Researcher: The binder covers a surface of helices and loops that mixes hydrophobic patches with acidic side chains. The target is PaaC, a phenylacetate-CoA oxygenase subunit from Phycisphaerae.

Target sequence: MTGSSTGTSAGSVAAGAASGVASGIDAAQRDAFIAFVLALADDKLMIGTRNSDWTGLAPILEEDIAFSSLAQDEMAHASALYAYIAPLAGRTADQLAFGREPEAYRCADLCVLSDAFDWALALARHFLFSHYQTLVLARCGRSVQKDFSSLAKRLHAEQRVHVRHADDWIRRLGAGTPDAQGRLQHALDTLMPLAAALFEPVPGQDGLVSAGLYPGDDAAMFAEWSDDVRGVLKEAGLTMSPAMPQAPWNASQAAGRRGVHHPALAELLDEMCEVYRQEPDAKW

Starting minibinder: MDELKKKIIEAMRKFLKQLLEKVKKLIDDDDDDDKEEYKKIEFTIILLLRQVDNNFNVPFYYRVFKKFAERLGFRFGSFESFLDSSESAV

Folding the sequences together gives this model.
């Protein structure tokens, strides 16, 4: 007879789950699990930062309010993930968000690059990223690490709202003038290879799969993502990019999950960390 | 430690309040097509003031604030220059 462990009550978990922390991670999976959670958090931090550049500048006020709110949500998601992993990583959440050298970040270039102040690029990026995040967070929701699973389920619920907004914007722009549709199609074609690189595994990710910490199958997830994206694009009168990779990732492409980034990351960090660097030991 | 955080919050609040007053005057005096753009700027200032008042993630909101102000034509040099100029009336 297996000994039963006391389950965490919904009330107790809810209070602790907002700030729950990684625990019970075998040493064999520690580094890979830190890298995986950082990749999730770093993606959200960077895209939230880029999308916040549109605060006050989106084409109409309604879009400005919504896009600003989505950027704030991504920052809040990143903060929760940093707080979750911080004890295991031996850092504070603020140090993880703002205190690392560029090569220690695990974000994908999609989230880091400038959108060149082009609304079609910003929306296409948000759409491609939000669909990815929904799928990866659903898988994290099945993690054997209870606090991670609980956090991922909450983030997943919010990400589904982001996807709905993204789909609506894609549909509206796709149904716009031929020029608007053409700009959106071009943006999608430009970003698709970068979006495929979201599926680059962190070093040691196979061990996380085997241990049940991340019970994912990235080839299956890429296929599902491709189907989901294609479905929405078809509804909007758009097509899946001809530059779509046949495989989700290979070692000769992107290396963001391994700490190799476009130079834009270092430039963005200089801007993001200006305040933090004045007092790195402060609680921000 | 929290003193720098408070200084930044107060500097941003002061700047945003002064800017809000100027934008409100532009809205009241402007009969042309620019009025809608000024109203969007006004709303953005109010949104940023709410975030400053809630003390939400200062490193993130400082960058949002700085980028917004720079796009309106204000020049920000070092962080130190910002704190100094916020002590002067605009």
């Amino acid at each position: 007879m297996t000994g039963s462990s006391t389950g965490t009550s919904a009330g107790s978990v809810a209070a602790g789950a907002a700030s729950g922390v990684a625990s019970g991670i075998d040493a064999a999976q520690r580094d890979a699990f830190i890298a995986f959670v950082l990749a999730l958090a770093d993606d959200k931090l960077m895209i939230g930062t880029r999308n916040s550049d549109w605060t006050g500048l989106a084409p109409i006020l309604e879009e400005d309010i919504a896009f600003s709110s989505l950027a704030q949500d991504e920052m809040a998601h990143a903060s929760a993930l940093y707080a979750y992993i911080a004890p295991l990583a031996g850092r504070t959440a603020d140090q993880l968000a703002f205190g690392r050298e560029p090569e220690a970040y695990r974000c994908a270039d999609l989230c880091v690059l400038s959108d060149a102040f082009d609304w079609a690029l910003a929306l296409a990026r948000h759409f491609l990223f939000s669909h990815y995040q929904t799928l990866v967070l659903a898988r994290c929701g099945r993690s054997v690490q209870k606090d991670f699973s609980s956090l991922a389920k909450r983030l997943h619920a919010e990400q589904r709202v982001h996807v709905r907004h993204a789909d609506d914007w894609i549909r509206r722009l796709g149904a716009g003038t031929p020029d608007a549709q053409g700009r959106l199609q071009h943006a999608l074609d430009t970003l698709m290879p970068l979006a495929a690189a979201l599926f680059e595994p962190v070093p040691g990710q196979d061990g996380l799969v085997s241990a049940g910490l991340y019970p994912g199958d990235d080839a299956a997830m890429f296929a599902e993502w491709s189907d989901d994206v294609r479905g929405v694009l078809k509804e909007a009168g758009l097509t899946m990019s001809p530059a779509m990779p046949q495989a989700p990732w290979n070692a000769s492409q992107a290396a963001g999950r391994r700490g190799v980034h476009h130079p834009a990351l270092a430039e963005l960090l200089d801007e993001m960390c200006e305040v933090y660097r004045q007092e790195p030991d402060a609680k921000w | 430690m929290d003193e720098l955080k408070k200084k930044i919050i107060e500097a941003m609040r002061k700047f945003l309040k002064q800017l809000l007053e100027k934008v409100k005057k532009l809205i009241d005096d402007d009969d042309d097509d620019d009025k809608e753009e000024y109203k969007k700027i006004e709303f953005t200032i109010i949104l940023l003031l709410r975030q400053v008042d809630n003390n939400f993630n200062v490193p993130f909101y400082y960058r949002v604030f700085k980028k917004f102000a720079e796009r309106l034509g204000f020049r920000f040099g070092s962080f130190e220059s910002f704190l100094d100029s916020s002590e002067s009336a605009v």

Modeller: Every structure and binding effect here comes from computation, not measurement. Each mutant of the binder is compared with the reference, the best design so far.

Researcher: Would one anticipate Arg71Phe binding less well than the starting reference?

Modeller: Yes, weaker binding is anticipated. In helix 3, arginine lies against target Asp53 and Leu57 and hydrogen-bonds to the Asp53 backbone. Phenylalanine keeps only Leu57, so the polar contact probably matters.

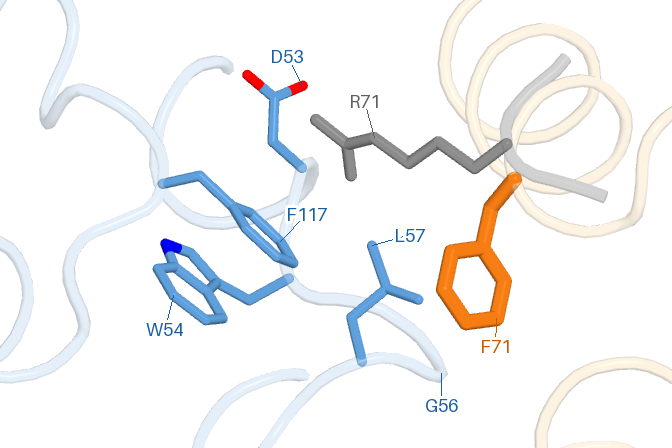
Arg71Phe near target Asp53 and Leu57, with the old side chain gray, the new one orange and target residues blue. In every panel, a dashed line is a polar contact in that particular model; the discussion ignores those that don't recur across predictions.

Researcher: Should I expect Leu4Met to leave binding intact, or change it?

Modeller: Expect it to stay intact. This helix 1 position loses target Gln278 but keeps Glu279 and Trp284, apparently accepting either hydrophobic side chain. The reference stays.

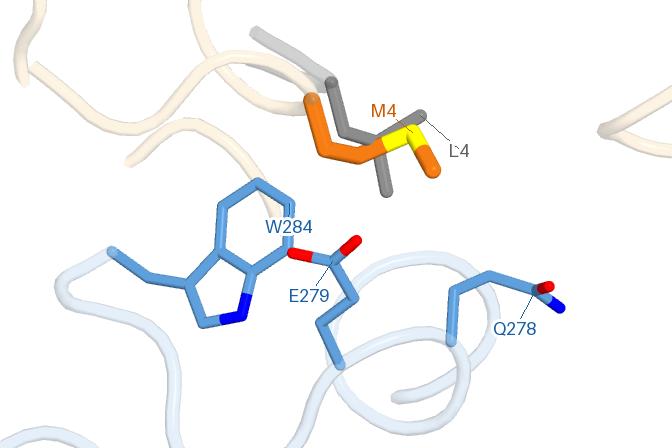
Leu4Met beside target Gln278, Glu279 and Trp284.

Researcher: Can Lys40Val+Pro59Trp out-bind the reference?

Modeller: No, it is predicted to fall far short. In helix 2, valine loses lysine's hydrogen bond to the target's Ala58 backbone. In helix 3, tryptophan adds target Val275 and Tyr276 to proline's partners, Phe98 and Trp284, but may be too bulky. Either mutation could be responsible.

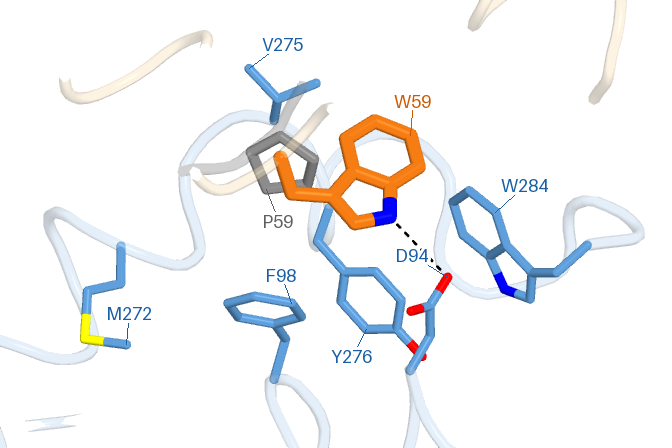
Pro59Trp among target Phe98, Val275, Tyr276 and Trp284.

Researcher: Is the effect of Arg63Lys on affinity enhancing, neutral or detrimental?

Modeller: Detrimental, by prediction. Arginine in helix 3 forms salt bridges with both Asp53 and Glu271 of the target. Lysine retains only the Asp53 bridge, suggesting that spanning both acids takes arginine's longer reach and broad charged group.

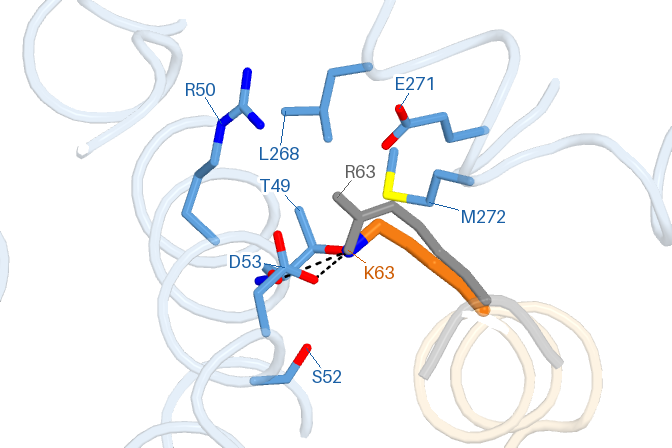
Arg63Lys with target Thr49, Asp53 and Glu271.

Researcher: Does Leu4Met+Pro59Gln make this a weaker binder?

Modeller: Yes, predicted weaker. Methionine retains only target Trp284, while glutamine adds contacts with target Val275 and Tyr276 and a hydrogen bond to Asp94. Leu4Met alone is neutral, which points to glutamine or the combination, though its new contacts do not explain the loss.

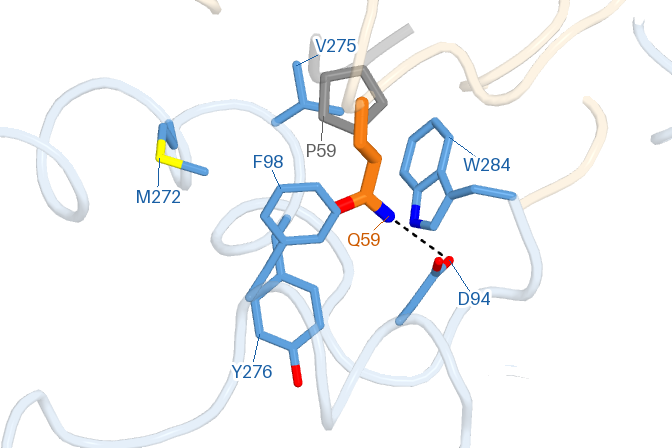
Pro59Gln near target Asp94, Phe98, Tyr276 and Trp284.

Researcher: Would one anticipate weaker binding from Lys5Trp+Arg63Tyr?

Modeller: Yes, much weaker binding is anticipated. In the reference, Lys5 in helix 1 rests on target Trp284 and Arg63 bridges the two acids. The mutant has no reliable modelled placement, so I cannot describe new contacts or divide the blame.

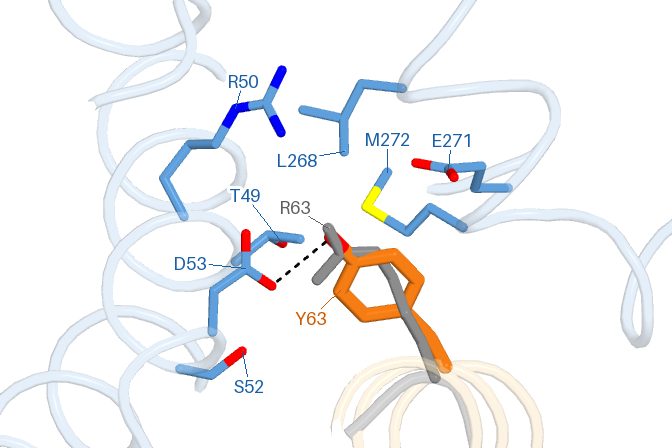
Arg63Tyr with target Thr49, Asp53 and Glu271.

Researcher: Should I expect Pro59Asn to change binding?

Modeller: Yes, expect a change for the better. Asparagine keeps target Phe98 and Trp284, adds Tyr276 and hydrogen-bonds to its backbone. A short amide seems to suit this site, since the mutants with larger glutamine or tryptophan lack that bond. Binder Glu36 and Lys39 also gain contacts with target Leu61. This becomes the reference.

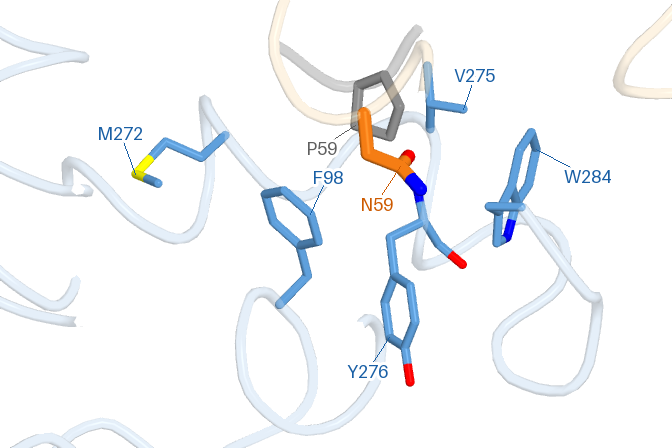
Pro59Asn among target Phe98, Tyr276 and Trp284.

Researcher: Can Glu36Ser out-bind this reference?

Modeller: No, it falls short in the predictions. Glutamate in helix 2 hydrogen-bonds to the target's Leu61 backbone. Serine, probably too short to reach, makes no lasting contact, and binder Lys39, Lys40 and Phe43 also lose contacts.

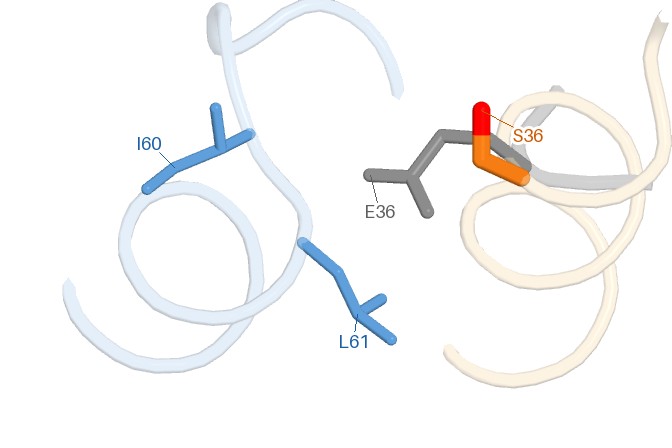
Glu36Ser near target Ile60 and Leu61.

Researcher: How would you classify Glu80Arg: enhancing, neutral or detrimental?

Modeller: The computed effect is detrimental. Both side chains only graze target Gln278 from helix 4, so local contacts do not explain it. Elsewhere, binder Leu4 loses packing and Glu36 loses its hydrogen bond, perhaps indicating a shift of the binder.

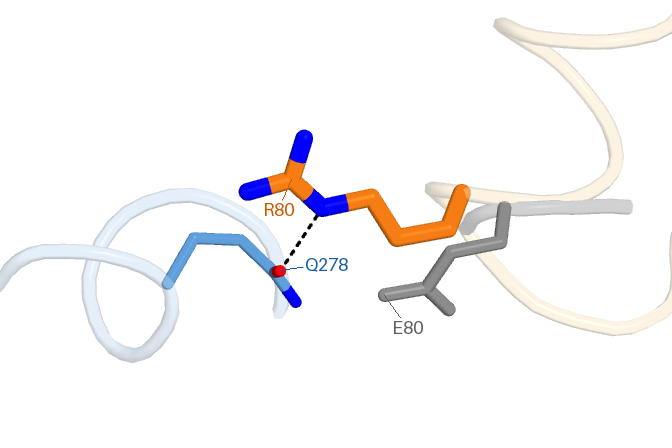
Glu80Arg beside target Gln278.

Researcher: Does Lys39Ser weaken binding?

Modeller: Yes, the modelled binding is weaker. Lysine in helix 2 lies against target Leu61, which serine hardly reaches, and binder Lys40 and Phe43 lose contacts too. Lysine's long hydrocarbon stem probably supplies useful packing.

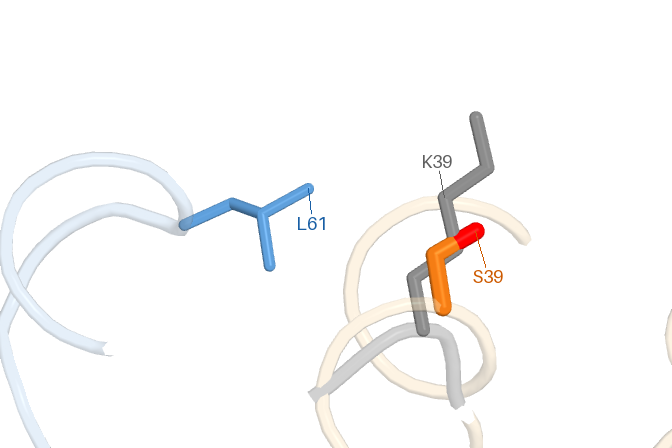
Lys39Ser beside target Leu61.

Researcher: Would one anticipate Val64Met binding less well than the reference?

Modeller: No, one would anticipate better binding. In the current reference, valine in helix 3 only brushes target Ser52 and Thr55. Methionine settles against Thr55, its longer, flexible chain plausibly closing a gap. The new reference carries Pro59Asn+Val64Met.

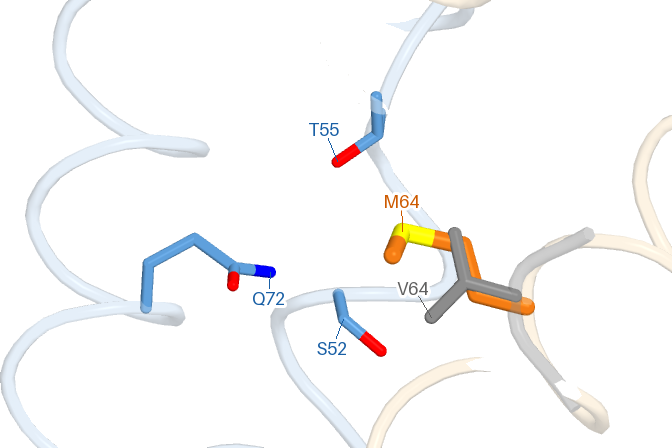
Val64Met near target Ser52, Thr55 and Gln72.

Researcher: Should I expect Arg63Tyr on its own to leave binding intact?

Modeller: No, expect a change for the worse. Tyrosine preserves the packing, adds target Leu268 and hydrogen-bonds to Asp53, but forms neither salt bridge. Binder Lys67 pairs with target Glu271 instead, apparently without compensating. As with Arg63Lys, losing the double bridge is the likely cost.

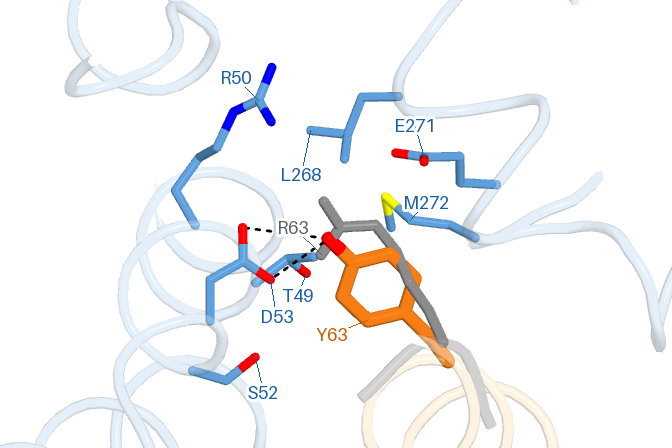
Arg63Tyr among target Asp53, Leu268, Glu271 and Met272.

Researcher: Can Tyr62Arg out-bind the reference?

Modeller: No, the prediction puts it far behind. Tyrosine in helix 3 covers target Val275, while the arginine mutant yields no trustworthy arrangement of the complex. A charge may be a poor replacement for a ring on this hydrophobic spot, but that is an inference.

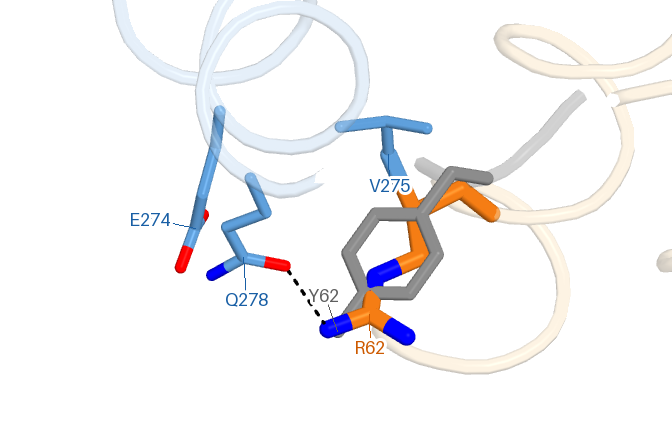
Tyr62Arg near target Glu274, Val275 and Gln278.

Researcher: Is Asp2Asn enhancing, neutral or detrimental?

Modeller: Neutral, as computed. Aspartate, in the binder's N-terminal loop, has no persistent partner, and asparagine merely skims target Lys283. The position seems too peripheral to matter much, and the reference stays.

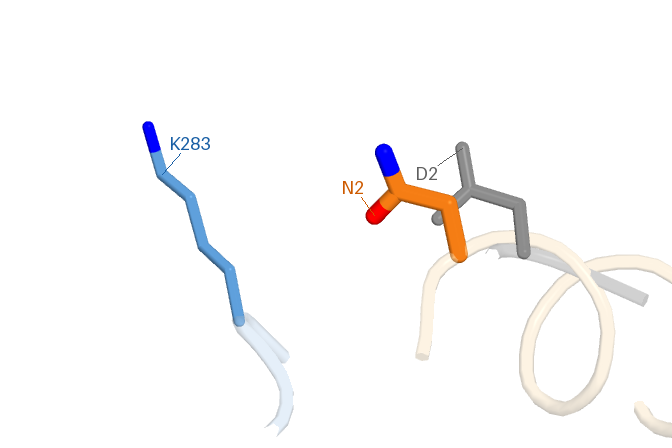
Asp2Asn near target Lys283.

Researcher: Does Asp2Asn+Gln51Met make this a weaker binder?

Modeller: No, a stronger one is predicted. Asparagine only skirts the target's C-terminus. In helix 2, glutamine's hydrogen bond to target Gln72 gives way to a faint methionine contact. Asp2Asn alone is neutral, so the gain probably comes from Gln51Met or the pairing, though the contacts do not explain it. Both mutations enter the reference.

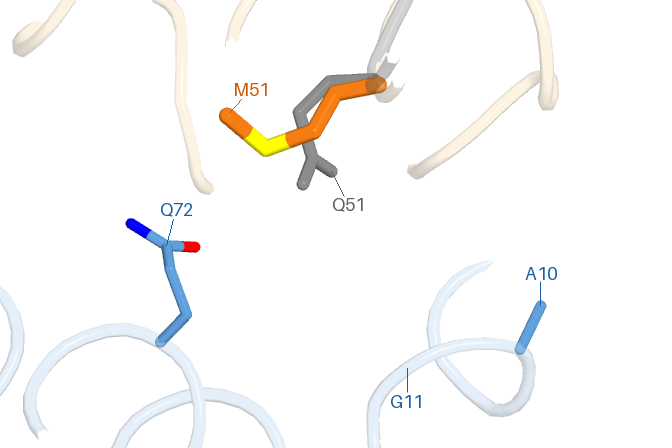
Gln51Met near target Ala10, Gly11 and Gln72.

Researcher: Would one anticipate weaker binding from Phe60His+Arg63Tyr?

Modeller: Yes, weaker binding is anticipated. In helix 3, phenylalanine contacts target Leu45, Ser79 and Phe98, whereas the smaller, more polar histidine contacts Met75 and Phe98. Tyrosine again gives up both salt bridges. Arg63Tyr is already unfavorable alone, so histidine's share is uncertain.

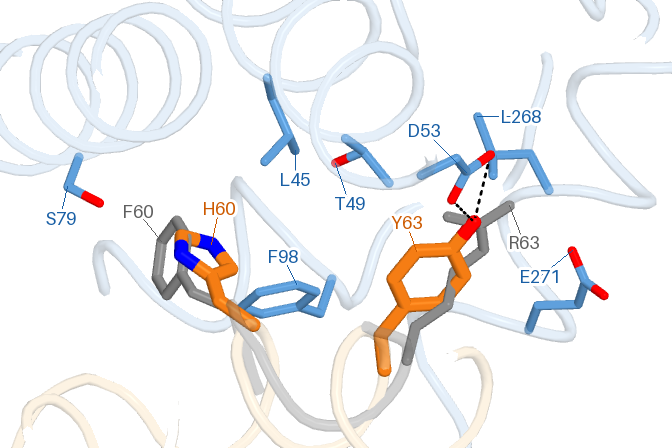
Phe60His+Arg63Tyr with target Leu45, Asp53, Phe98 and Glu271.

Researcher: Which design is best overall?

Modeller: The one carrying Asp2Asn+Gln51Met+Pro59Asn+Val64Met. It has a confidently modelled interface and is predicted to bind far better than the start.

Final sequence: MNELKKKIIEAMRKFLKQLLEKVKKLIDDDDDDDKEEYKKIEFTIILLLRMVDNNFNVNFYYRMFKKFAERLGFRFGSFESFLDSSESAV

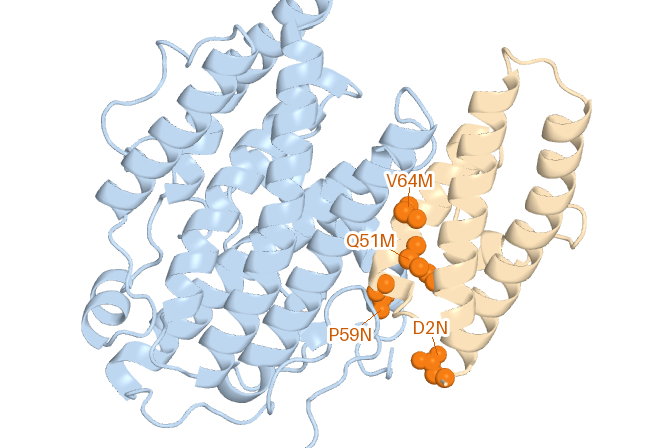
The final complex, with the target pale blue, the binder pale orange and side chains that differ from the start as orange spheres.

Researcher: What does this target want from a binder?

Modeller: The predictions favor an interface centered on binder helix 3. They favor a short amide at 59 for the target's Tyr276 backbone, an aromatic ring at 62 over target Val275, arginine at 63 between target Asp53 and Glu271, methionine at 64 against target Thr55, and arginine at 71. Phenylalanine at 60 is worth keeping, though the evidence is less direct.

In helix 2, they favor long side chains at 36 and 39 to reach target Leu61, and methionine at 51, seen only alongside Asp2Asn. Binder positions 2 and 4 tolerate conservative mutations.

The predictions argue against shortening those helix 2 side chains, trading the polar contacts of the binder's arginines for rings, placing arginine at 62 or 80 and, more tentatively, adding bulk at 59. Extra contacts alone do not reliably improve predicted binding.